# A helical minibinder against a Stenotrophomonas DUF551 protein

## The starting interface

The starting design is an 81-residue minibinder that meets its target, a DUF551 domain-containing protein from Stenotrophomonas, with three helices.

Target: MSKESIEQRARELLAECARKIGQPEYAYHVGCGGDLDLEDQALIETLMVALTPQWQPIESAPKGQEVLVWRTDQGVFIAMIATPDMVMSESDIEECCLPEDFEEWYCEAWGWLEDDLRPTRWMPKPAEPEAV

Starting binder: LARALRYAERLLIDADTPAEFKKIRHLLMSLRRFVTDKAIKAEVFRNIALGFNSSSPAGQRMHYREALRLIKDHVEREEAQ

All structures and outcomes here are computed, and none has experimental confirmation.

Binder helix 2 runs through the middle of the site. Its Arg25, His26 and Met29 surround the target's Trp110, joined by Phe45, Ile48, Ala49 and Phe52 from helix 3. Binder Arg32, Arg33 and Lys41 pair with the target's acidic loop, Glu114 to Asp116, while helix 1 reaches target Glu95. Throughout, residues mentioned with numbers above 81 are the target's, and the rest are the binder's.

Each trial mutates the best design so far, the incumbent. Mutations come in pairs, so individual contributions remain inferences.

## The acidic patches and the rim of Trp110

Trial 1. With R3N/H26Q in place, predicted binding is far weaker than for the starting design. Arg3 forms a salt bridge with Glu95 and a hydrogen bond to the Glu94 backbone, whereas the shorter, neutral Asn3 holds no lasting contact. Gln26 keeps His26's bond to the Glu108 backbone but loses the one to Gly111, along with the packing on Trp110. Either loss could matter.

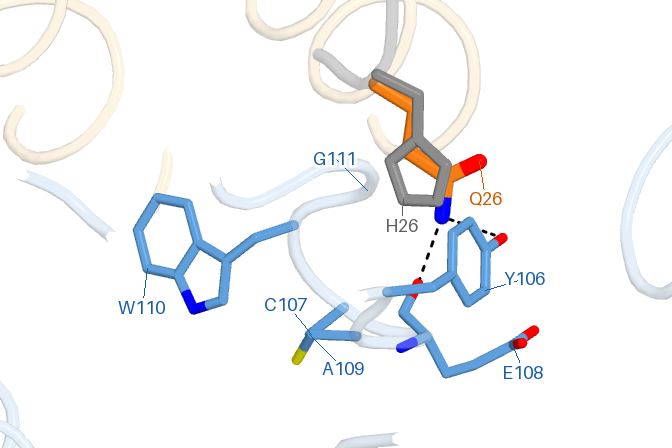
H26Q beside target Tyr106, Glu108, Trp110 and Gly111, with the old side chain gray, the new one orange and target residues blue. Throughout, dashed lines are the polar contacts of just the one model drawn; the text counts only contacts that most of the models share.

Trial 2. R32L/K41R against the incumbent: predicted binding is worse. Leu32 cannot replace Arg32's salt bridge to Asp116 and only grazes Leu117. Arg41 takes over Asp116 but leaves Asp115, the partner of Lys41. The acidic loop probably needs more positive charge than remains.

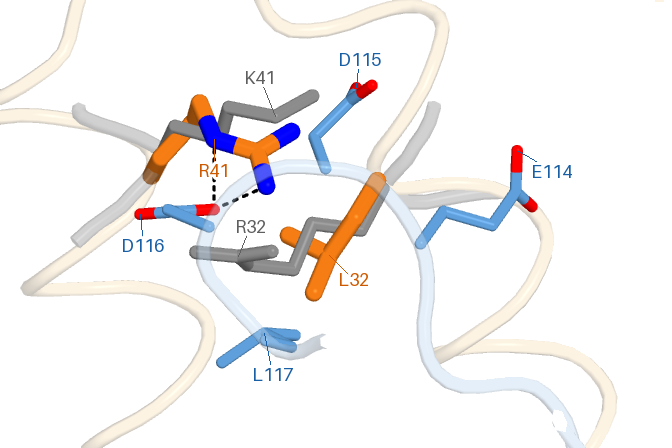
K41R and R32L beside target Glu114, Asp115, Asp116 and Leu117.

Trial 3. My read on R3Y/K41M is a probable large loss in predicted affinity. The variant has no reliable docked position, so its contacts are unknown. Removing the charges that pair with Glu95 and Asp115 is a plausible cause.

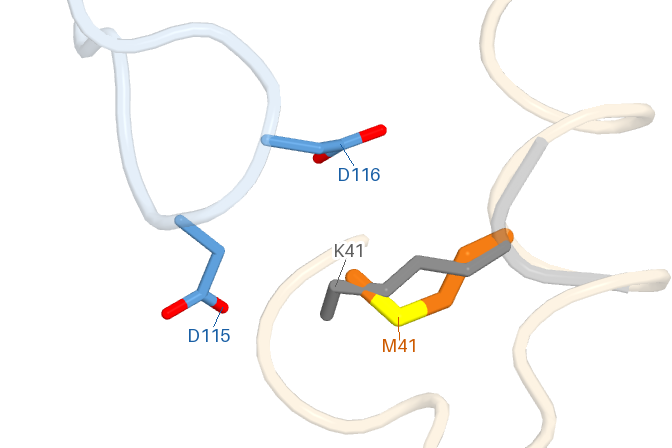
K41M beside target Asp115 and Asp116.

Trial 4. I'd call L1F/K41E a loser for predicted binding, by a wide margin. Again the placement is uncertain. Leu1 only brushes Cys97 in the incumbent, so suspicion falls on Glu41, which would bring negative charge toward Asp115.

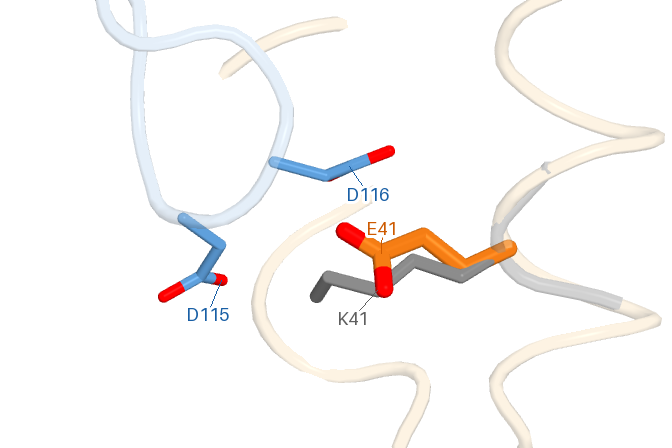
K41E, laid onto the earlier design's pose, beside target Asp115 and Asp116.

Trial 5. With L1F/F52L in place, modelled binding is much weaker than for the incumbent. Phe1 is as marginal against Cys97 as Leu1. Leu52 keeps Phe52's contact with Trp110 but not Ala109, and Arg25 slips off Trp110, suggesting a looser enclosure of that ring. This variant does dock with Phe1, which further implicates Glu41 in trial 4.

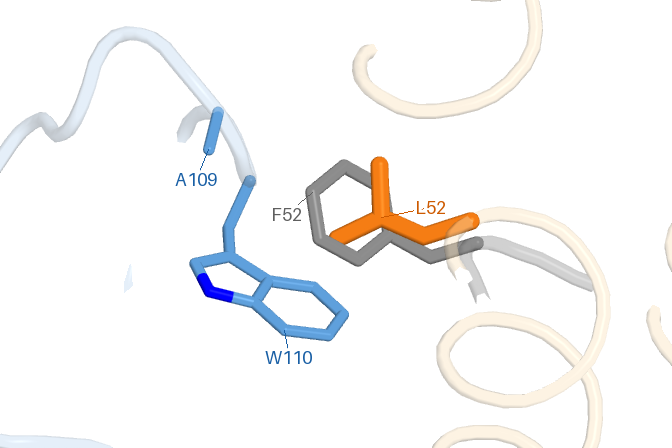
F52L beside target Ala109 and Trp110.

Trial 6. R3L/R32K against the incumbent: computed binding is worse. Leu3 loses Arg3's hold on Glu94 and Glu95. Lys32 pairs with Glu114 instead of Asp116 and no longer lies on Leu117, which Met29 also leaves. Keeping the charge evidently does not preserve arginine's contacts.

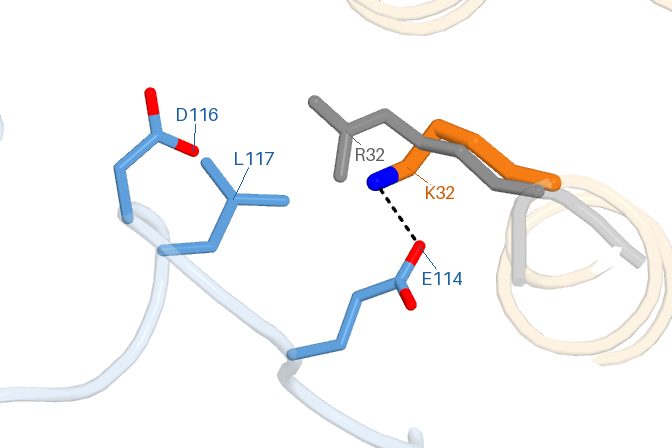
R32K beside target Glu114, Asp116 and Leu117.

Trial 7. My read on R25N/K41N is that predicted affinity probably drops steeply. No dependable pose emerges. Asparagine is likely too short to reproduce Arg25's bond to the Ala109 backbone and packing on Trp110, and it lacks Lys41's charge for Asp115.

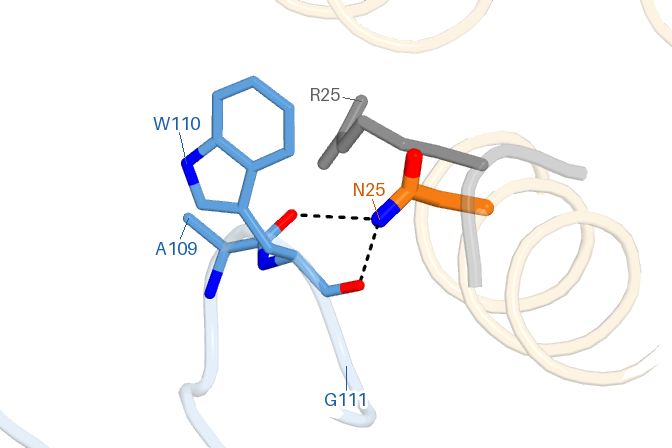
R25N beside target Ala109, Trp110 and Gly111.

Trial 8. I'd call Y7H/R32Y a loser for predicted binding. His7 rests on Glu95 as Tyr7 does. Tyr32 still reaches Asp116 and Leu117, but a neutral hydrogen bond replaces the salt bridge, probably a poor trade on so acidic a loop.

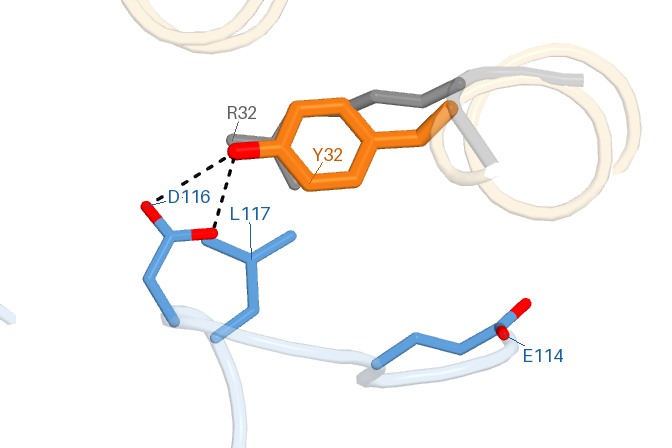
R32Y beside target Glu114, Asp116 and Leu117.

## The Leu98 patch and the faces of Trp110

Trial 9. With R33V/F52K in place, predicted binding is stronger than for the incumbent. Val33 gives up Arg33's salt bridge to Glu114 and bond to the Cys97 backbone, and nestles against Leu98, Phe102 and Glu114. Ser30 and Phe34 also gain Leu98, while Arg32 picks up the Glu114 salt bridge. A small nonpolar side chain may let helix 2 settle onto this hydrophobic patch.

Lys52 retains Trp110 but loses Ala109, as Leu52 did, so that loss alone is unlikely to explain trial 5. Both mutations carry forward.

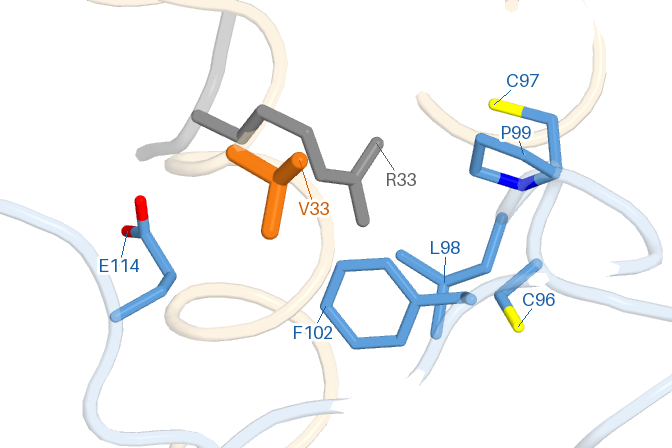
R33V beside target Cys97, Leu98, Pro99, Phe102 and Glu114.

Trial 10. H26M/A49K against the incumbent: predicted binding is equivalent. Met26 keeps Trp110 but drops His26's hydrogen bonds to Tyr106, Glu108 and Gly111. Lys49 touches Trp110 as Ala49 does. New bonds from Tyr7 and Lys23 to Glu95 may compensate. The incumbent stays.

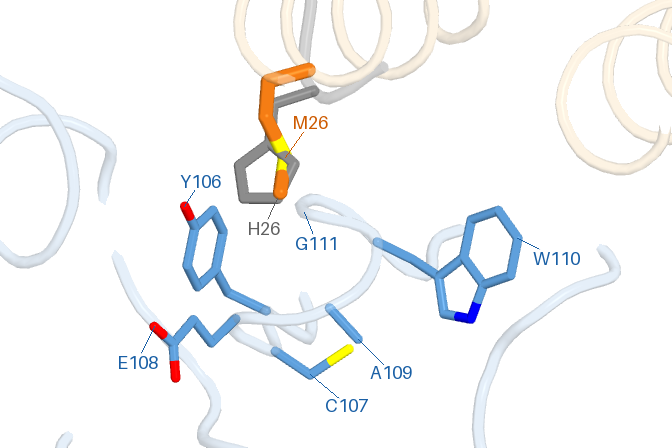
H26M beside target Tyr106, Glu108, Trp110 and Gly111.

Trial 11. My read on A49F/K52I is a probable large fall in modelled affinity. Ile52 still meets Trp110, but Phe49 loses alanine's contact with it, and Arg25 and Ile48 come away too. A rigid ring at 49 may crowd a space that flexible lysine can accommodate.

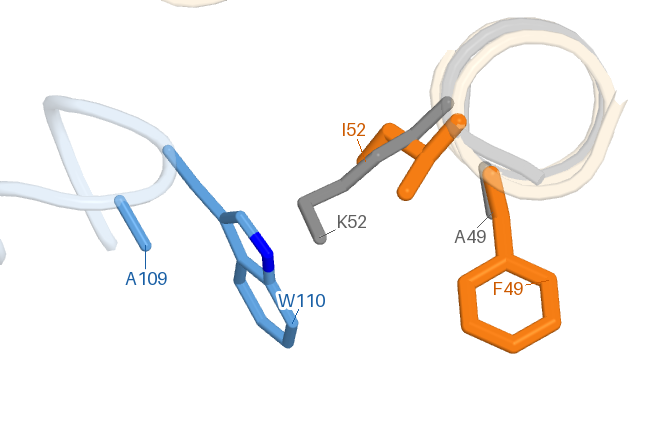
K52I and A49F beside target Ala109 and Trp110.

Trial 12. I'd call R32W/A49Y a heavy loser for predicted binding. The variant cannot be placed with confidence. Tryptophan cannot make Arg32's salt bridges to Glu114 and Asp116, and Tyr49 may again crowd Trp110.

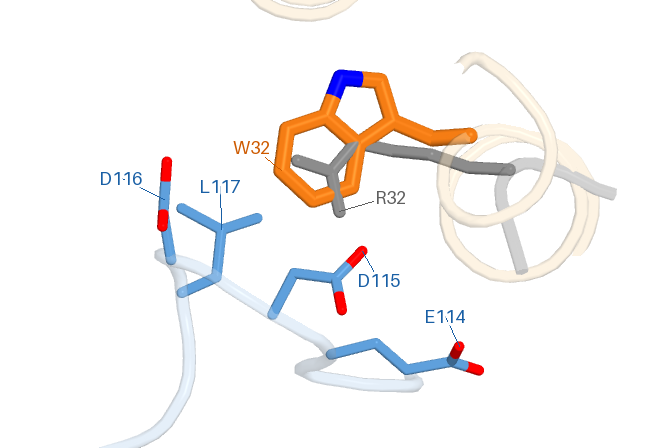
R32W beside target Glu114, Asp115, Asp116 and Leu117.

Trial 13. With H26L/S30N in place, expected binding is far weaker than for the incumbent. Leu26 keeps only Trp110, shedding histidine's hydrogen bonds. Asn30 preserves Ser30's bond to Trp112 but shifts from Leu98 to Cys96, and Phe34 leaves Cys97. Since Met26 sheds the same bonds in a tolerated variant, Asn30 or leucine's branched shape may be responsible.

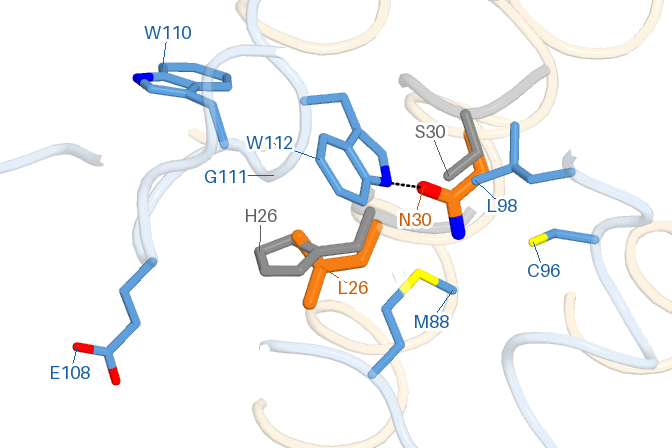
H26L and S30N beside target Cys96, Leu98, Glu108, Trp110, Gly111 and Trp112.

## The Glu95 to Pro99 stretch and central helix 2

Trial 14. Y7F/F34Y against the incumbent: predicted binding is better. Phe7 lies on Glu95 just as Tyr7 does. Tyr34 adds a hydrogen bond to the Cys97 backbone and trades Leu98 for Pro99, as does Val33, while Lys23 pairs with Glu95. The added hydroxyl plausibly anchors this target loop. Both mutations are kept.

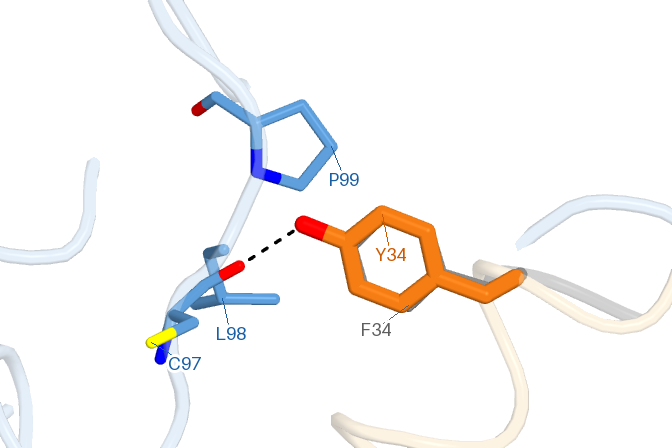
F34Y beside target Cys97, Leu98 and Pro99.

Trial 15. My read on L1M/L31Y is a probable gain in predicted affinity. Both leucines sit at the fringe of contact. Met1 now rests on Cys97, and Tyr31 covers Cys96 while hydrogen bonding to the Glu95 backbone. Leu27 gains Glu95 and Met29 regains Leu117. Longer side chains seem to close gaps here, and this variant becomes the incumbent.

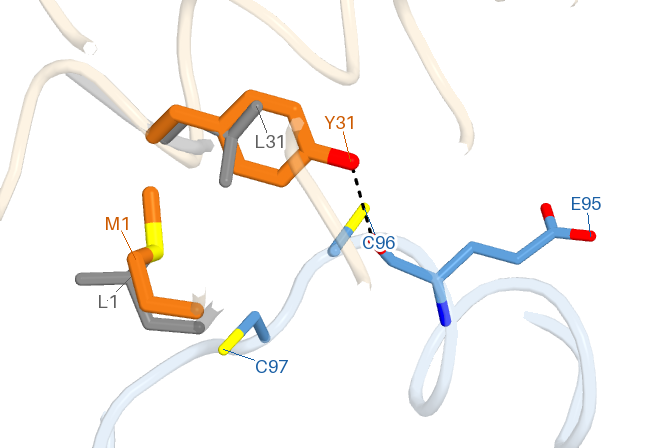
L31Y and L1M beside target Glu95, Cys96 and Cys97.

Trial 16. I'd call M29A/R32M a loser for computed binding, and by a lot. No trustworthy pose remains. Alanine is probably too small to span Trp110 and Leu117 as Met29 does, and Met32 lacks the charge for Glu114 and Asp116.

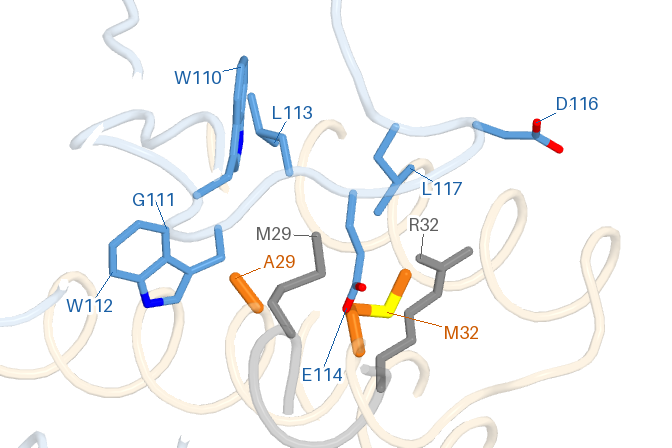
M29A and R32M beside target Trp110, Glu114, Asp116 and Leu117.

Trial 17. With K23N/S30F in place, predicted binding is much weaker than for the incumbent. Asn23 loses Lys23's salt bridge to Glu95. Ser30 touches Cys96 and Leu98, whereas Phe30 reaches Leu98, Pro99, Phe102 and Trp112. Yet Met1, Leu27 and Tyr31 all lose contacts along Glu95 to Cys97, so the ring may wedge that edge open.

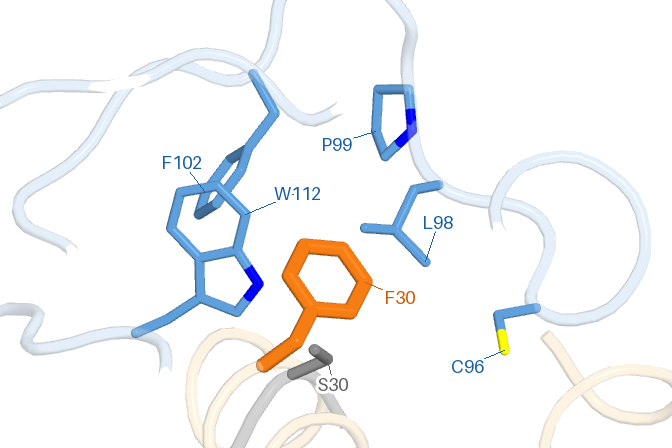
S30F beside target Cys96, Leu98, Pro99, Phe102 and Trp112.

## What the target wants

The best design comes from trial 15 and carries L1M/Y7F/L31Y/R33V/F34Y/F52K. It is predicted to bind far better than the start, with a confidently modelled interface.

Final binder: MARALRFAERLLIDADTPAEFKKIRHLLMSYRVYVTDKAIKAEVFRNIALGKNSSSPAGQRMHYREALRLIKDHVEREEAQ

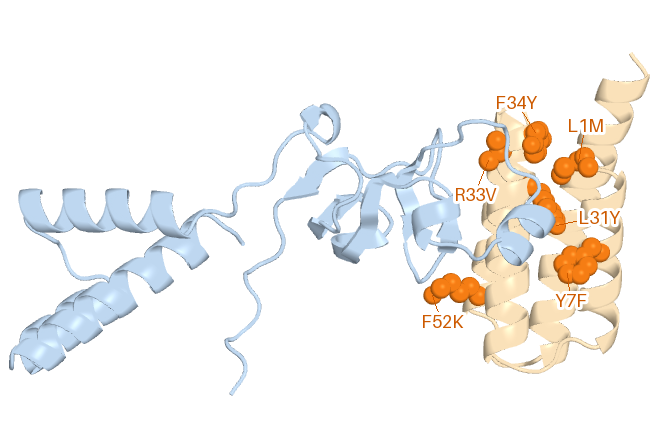
The final complex, target pale blue and binder pale orange, with side chains that differ from the start as orange spheres.

The predictions favor enclosing target Trp110 with the binder's Arg25, His26, Met29, Phe45, Ile48, Ala49 and Lys52. His26 also bonds to the target backbone, although methionine is tolerated there alongside Lys49. They favor positive charge facing the acidic patches: Arg32 and Lys41 at Glu114 to Asp116, Lys22 at Glu108, and Lys23 at Glu95.

Over the target's Leu98, Pro99 and Phe102, they favor small side chains, Ser30 and Val33. Along Glu95 to Cys97, they favor tyrosines at 31 and 34 that both pack and bond to the backbone, supported by Met1 and Phe7.

With the caveat that no mutation is tested alone, the predictions argue against replacing Arg32 or Lys41, shortening Lys23, Arg25 or Met29, enlarging Ser30, and putting an aromatic ring at 49.